Binder design against a PAS fold protein from Symmachiella

Target sequence: MMINPGFPTYCYRVDACDDLVWVDAAWLAFARENGAAELTEKSVQGRSLWEFIADATTQSLYQEIHRRIRLTGQSSVIPIRCDSPNLKRQMQLTISCEPEGTLHYRSVLLRVELQPRFTLLEPSTKRTADELTMCSCCKKCLVEQTDWVELEIMAARLNLLENETAPCLLYSVCPGCTDAARSSSH

Starting binder sequence: SEEEEGRELLRIFFRHYPVYNGVVYPPMAEYEVKRALEKGVEDPELKEYFERLYEYFKRKREKR

All structures and shifts in binding described here are computational predictions, and none has been checked by measurement.

1. The first mutant makes the changes His16Gln and Pro18Ile, and computed binding goes down sharply. In the starting design, helix 1 residue His16 rests against target Arg127, and loop residue Pro18 against target Leu121 and Leu169. The mutant has no reliable bound pose. Proline's ring may hold the loop in shape, though either change could be responsible. The starting design remains the template.

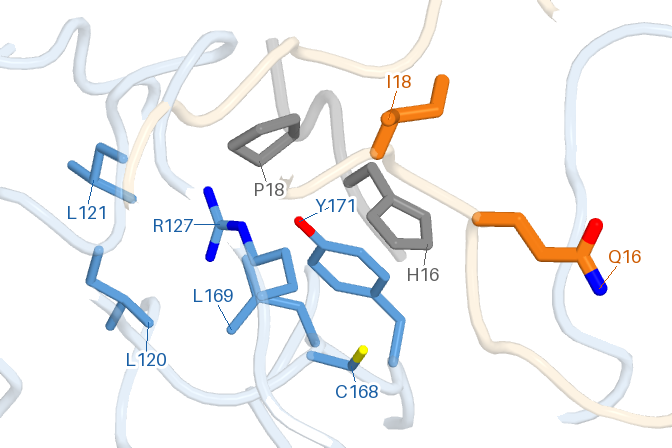
Pro18Ile and His16Gln, overlaid on the template's pose near target Leu121, Arg127 and Leu169, with old side chains gray, new ones orange and target residues blue. These views use one predicted model apiece and draw its polar contacts as dashes; some don't hold up in repeat predictions, and the text doesn't count them.

2. With Pro27Lys and Arg61Lys, computed binding again goes far down, and no dependable pose emerges. Pro27, in helix 2, nestles among target Leu20, Trp27, Leu39, Val44 and Phe52, where a charged lysine would probably be hard to bury. The helix 3 change seems milder, as it keeps a positive charge near target Arg47.

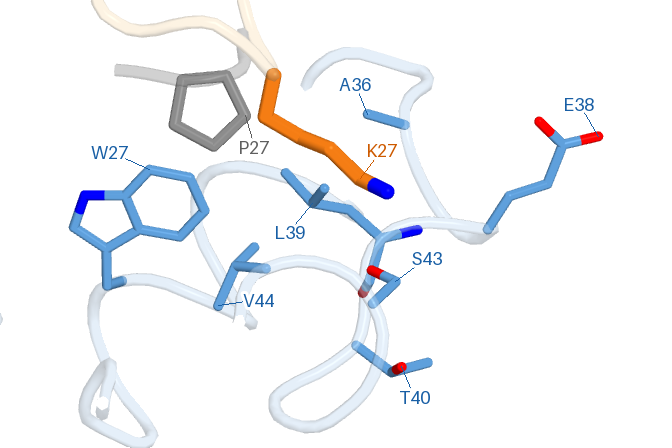
Pro27Lys on the template's pose, with target Trp27, Leu39 and Val44.

3. Combining Leu10Thr, His16Arg and Pro18Leu sends computed binding steeply down. The mutant cannot be placed with confidence, so any explanation is inferred from the template. Threonine offers less nonpolar surface than Leu10 presents to target Phe52 and Ala54, arginine at 16 could repel target Arg127, and the loop again loses its proline.

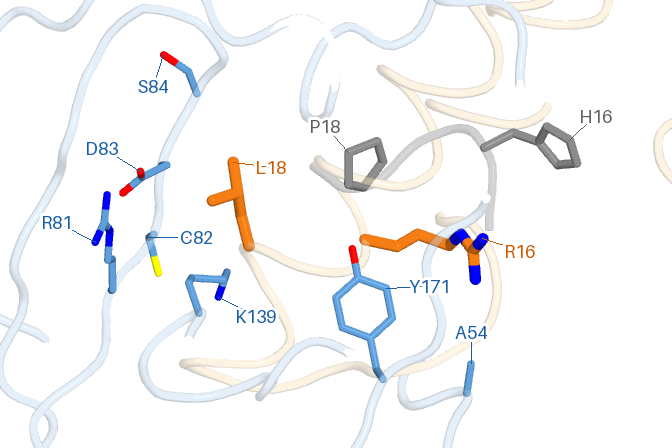
Pro18Leu and His16Arg on the template's pose, with target Asp83, Lys139 and Tyr171.

4. Next come Phe14Tyr and Arg15Lys in helix 1, and computed binding goes up. Tyr14 lies against target Ala54 and Tyr171, as phenylalanine did. Lys15 keeps the salt bridge to target Glu131, the packing on Cys168 and Leu170, and the backbone hydrogen bond to Leu169. These unaltered contacts do not explain the gain. This mutant becomes the template.

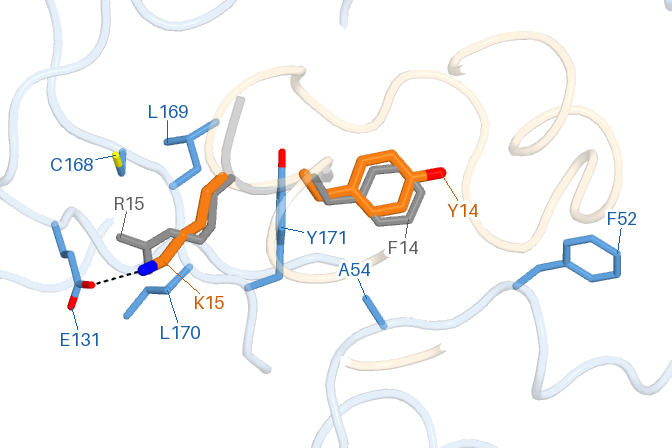
Arg15Lys and Phe14Tyr, with target Ala54, Glu131, Leu169 and Tyr171.

5. Computed binding goes down with Tyr14Asn and Val24Ser. Asn14 still meets target Tyr171 but no longer Ala54. In the loop, Val24 leaned on target Met91, whereas Ser24 only grazes nearby residues such as Ile80 and Cys82. Both replacements are small and polar, so lost nonpolar packing is a likely cause. The template stays.

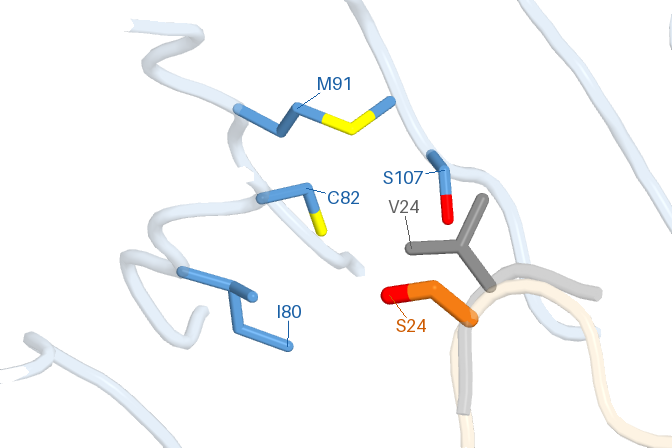
Val24Ser, with target Ile80, Cys82, Met91 and Ser107.

6. This mutant carries Tyr25His, Ala29Gln and Arg61Gln, and computed binding goes down a long way, leaving the pose uncertain. Loop residue Tyr25 sits against target Tyr10, Trp27 and Phe30, an aromatic patch that may suit the more polar histidine poorly. Ala29 only brushes target Phe52, and removing the charge at 61 near target Arg47 brings no evident rescue.

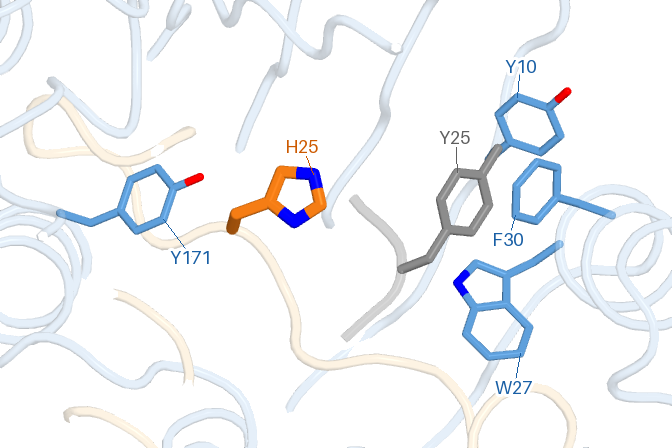
Tyr25His on the template's pose, with target Tyr10, Trp27 and Phe30.

7. Pro18Glu together with Pro27Ile drives computed binding far down. No trustworthy pose is found. In this template Pro18 touches target Leu121, Glu122 and Pro123, an unpromising place for a negative charge. Isoleucine keeps position 27 hydrophobic, so the target's pocket may need proline's compact shape too, but the two changes cannot be separated.

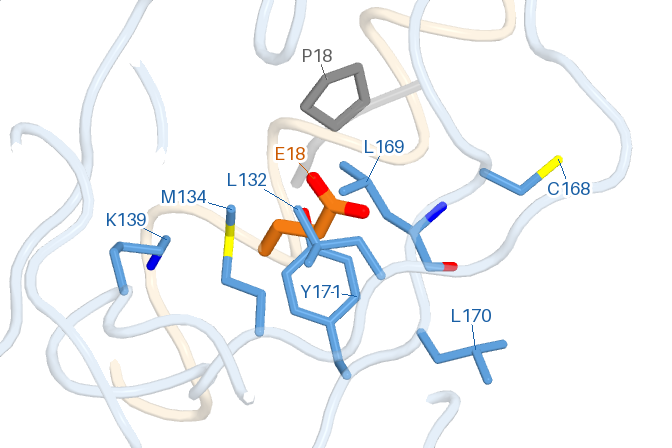
Pro18Glu on the template's pose, with target Lys139, Leu169 and Tyr171.

8. For Arg11Glu and Phe57Leu, computed binding goes down heavily. Position 11 makes only glancing contact with target Ala54 before and after, although its charge is reversed. In helix 3, Phe57 covered target Glu51 and Phe52, while Leu57 gives this up and makes a backbone hydrogen bond to target Arg47. Losing the aromatic packing may outweigh that bond and a new contact between binder Tyr20 and target Cys82.

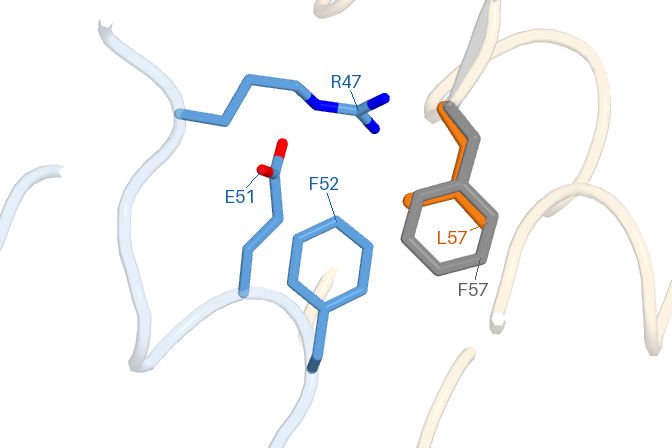
Phe57Leu, with target Arg47, Glu51 and Phe52.

9. Introducing Leu10Phe and Glu30Asp takes computed binding down by a large margin. Phe10 keeps target Phe52 and Ala54 but trades Ile53 for Glu51, and Asp30 preserves the helix 2 salt bridge to target Arg47. Binder Lys60 gains a salt bridge to target Glu51, yet binder Phe57 loses both Glu51 and Phe52. The bulkier ring at 10 may crowd it out.

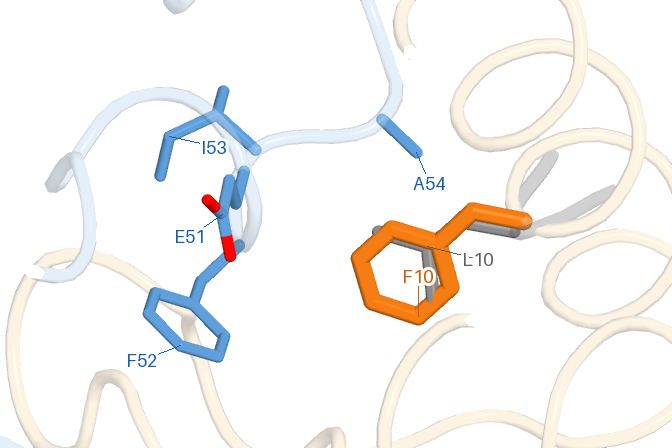
Leu10Phe, with target Glu51, Phe52, Ile53 and Ala54.

10. The loop changes Val24Leu and Tyr25Phe make computed binding go up. Where valine touched target Met91, Leu24 packs against Ile80 and Cys82, and its backbone hydrogen-bonds to target Trp27. Phe25 keeps target Tyr10, Trp27 and Phe30 without needing a hydroxyl. Binder Met28 also gains contact with target Asn34, and binder Phe57 a backbone hydrogen bond to target Arg47. A better hydrophobic fit is plausible, and both changes enter the template.

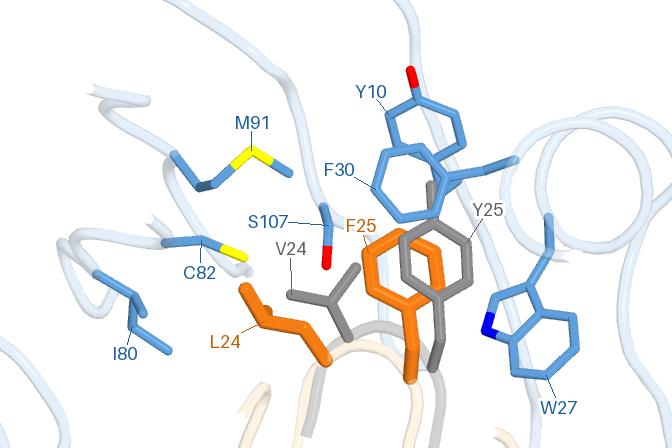
Val24Leu and Tyr25Phe, with target Trp27, Phe30, Ile80 and Cys82.

11. With Arg7Gly, Tyr20Leu and Tyr56Arg, computed binding goes down markedly and the pose becomes unreliable. In the template, loop residue Tyr20 packs against target Ala54 and Tyr171 and hydrogen-bonds to Asp55 and the Ala54 backbone, while Tyr56 in helix 3 rests on target Glu51. Arg7 has little contact, but glycine could loosen helix 1. No single cause stands out.

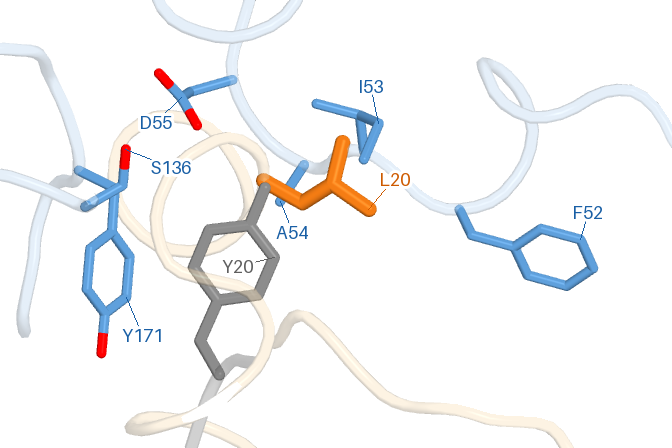
Tyr20Leu on the template's pose, with target Ala54, Asp55 and Tyr171.

12. Leu10Tyr, His16Gln and Tyr31Glu bring computed binding far down, without a credible pose. Another large ring replaces Leu10 beside target Phe52, Ile53 and Ala54, and the histidine that met target Arg127 is gone. In helix 2, Tyr31 lay on target Ala36, Glu38 and Leu39, so glutamate there could both lose packing and repel Glu38.

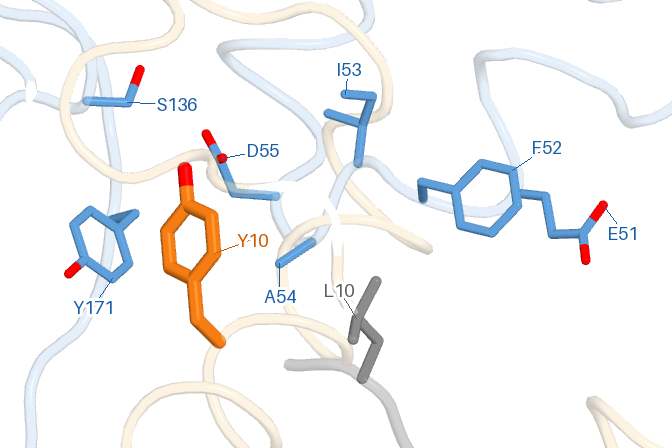
Leu10Tyr on the template's pose, with target Phe52, Ile53 and Ala54.

13. The changes here are Lys15Arg, Tyr20Leu and Phe25Met, and computed binding goes up. The restored Arg15 keeps the salt bridge to target Glu131 and also packs against it. Leu20 abandons tyrosine's contacts and just skims target Cys82 and Asp83, while Met25 holds target Trp27 and Phe30 but not Tyr10. Binder Arg11 and His16 gain hydrogen bonds to target Ala54 and Arg127 respectively, perhaps offsetting contacts lost by binder Leu10 and Pro18. Tyr20Leu is thus tolerated here, suggesting that its companions mattered in mutant 11. All three changes pass into the template.

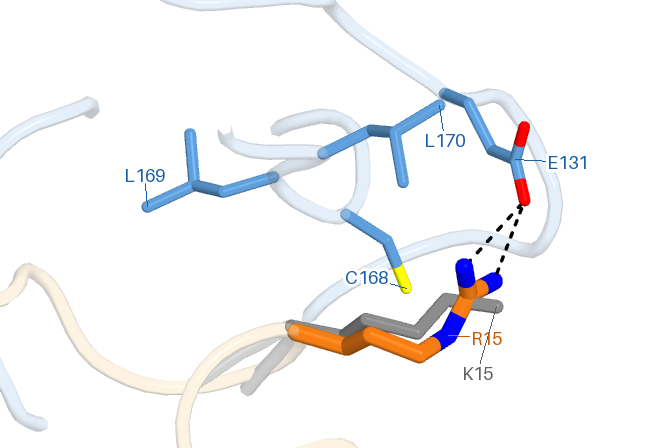
Lys15Arg, with target Glu131, Cys168, Leu169 and Leu170.

14. Computed binding goes down steeply with Arg11Gln, Arg15Leu and Asn21Asp, and the binder shifts on the target. Gln11 still touches target Ala54 but loses the hydrogen bond to its backbone. Leu15 packs against target Cys168 and Leu169, without the Glu131 salt bridge or the Leu169 backbone bond. Loop position 21 has little contact either way. Binder His16 and Val19 also lose backbone hydrogen bonds, suggesting that the arginines help keep this stretch aligned.

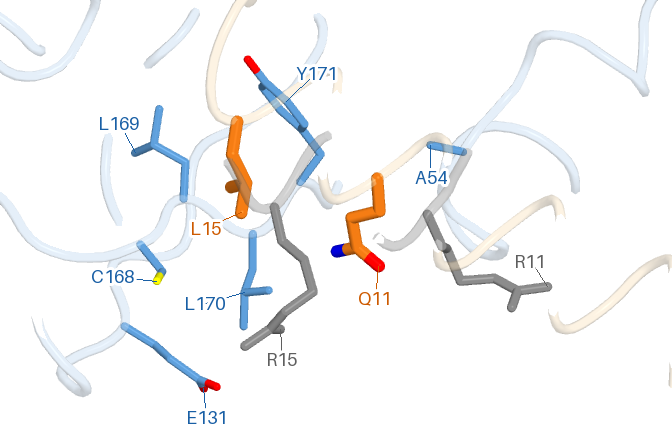
Arg15Leu and Arg11Gln, with target Ala54, Glu131 and Leu169.

15. Arg11Trp, Lys60Trp and Arg61Asn make computed binding go far down. Trp11 spreads over target Ala54, Asp55 and Ala56, and hydrogen-bonds to the backbone of Ile53 instead of Ala54. Trp60 adds target Gly46 to lysine's contact with Arg47. However, Asn61 loses arginine's packing on target Glu38 and Ser43, binder His16 loses its bond to target Arg127, and binder Tyr56 leaves target Glu51. The added bulk apparently does not compensate, and the template stands.

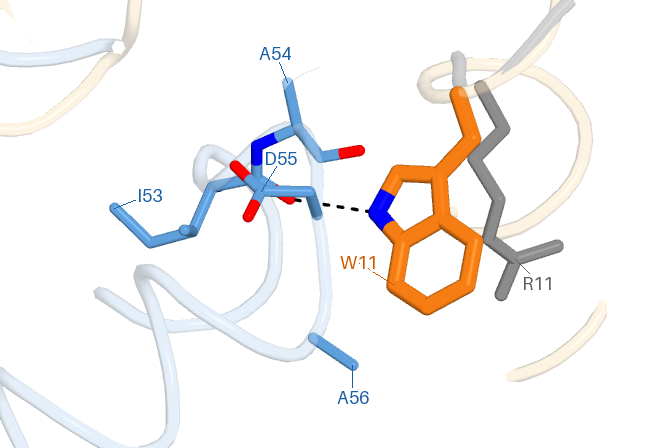
Arg11Trp, with target Ile53, Ala54, Asp55 and Ala56.

The best design overall is mutant 13, which differs from the start by Phe14Tyr, Tyr20Leu, Val24Leu and Tyr25Met. Its computed binding is far higher, and its interface is predicted with confidence.

Final binder sequence: SEEEEGRELLRIFYRHYPVLNGVLMPPMAEYEVKRALEKGVEDPELKEYFERLYEYFKRKREKR

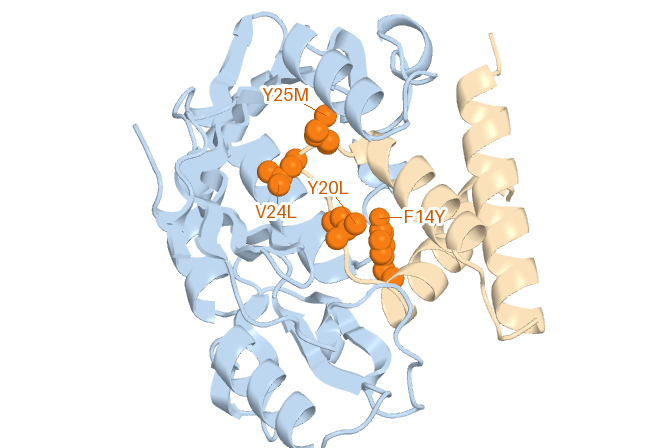
The final complex, with the target pale blue, the binder pale orange and side chains that differ from the start as orange spheres.

Every mutant combines changes, so the preferences at single positions are inferences. The predictions favor a hydrophobic core running from the binder's loop into helix 2: leucine at 24 against target Ile80, Cys82 and Met91, methionine or phenylalanine at 25 against target Trp27 and Phe30, and Pro26 and Pro27 against the surface around target Phe52. Binder Leu10 and Phe57 also cover target Phe52, and binder Tyr31 lies on target Leu39.

Along helix 1 and the following loop, they favor arginine at 11 bonding to the target's Ala54 backbone, an aromatic ring at 14 against target Tyr171, and arginine or lysine at 15 paired with target Glu131. They also favor keeping His16 by target Arg127 and Pro18 by target Leu121 and Leu169. Changes to avoid, on these predictions, include replacing Pro18 or Pro27, putting polar side chains at 24 or 25, placing a large ring at 10, shrinking Phe57, and removing the positive charge at 11 or 15.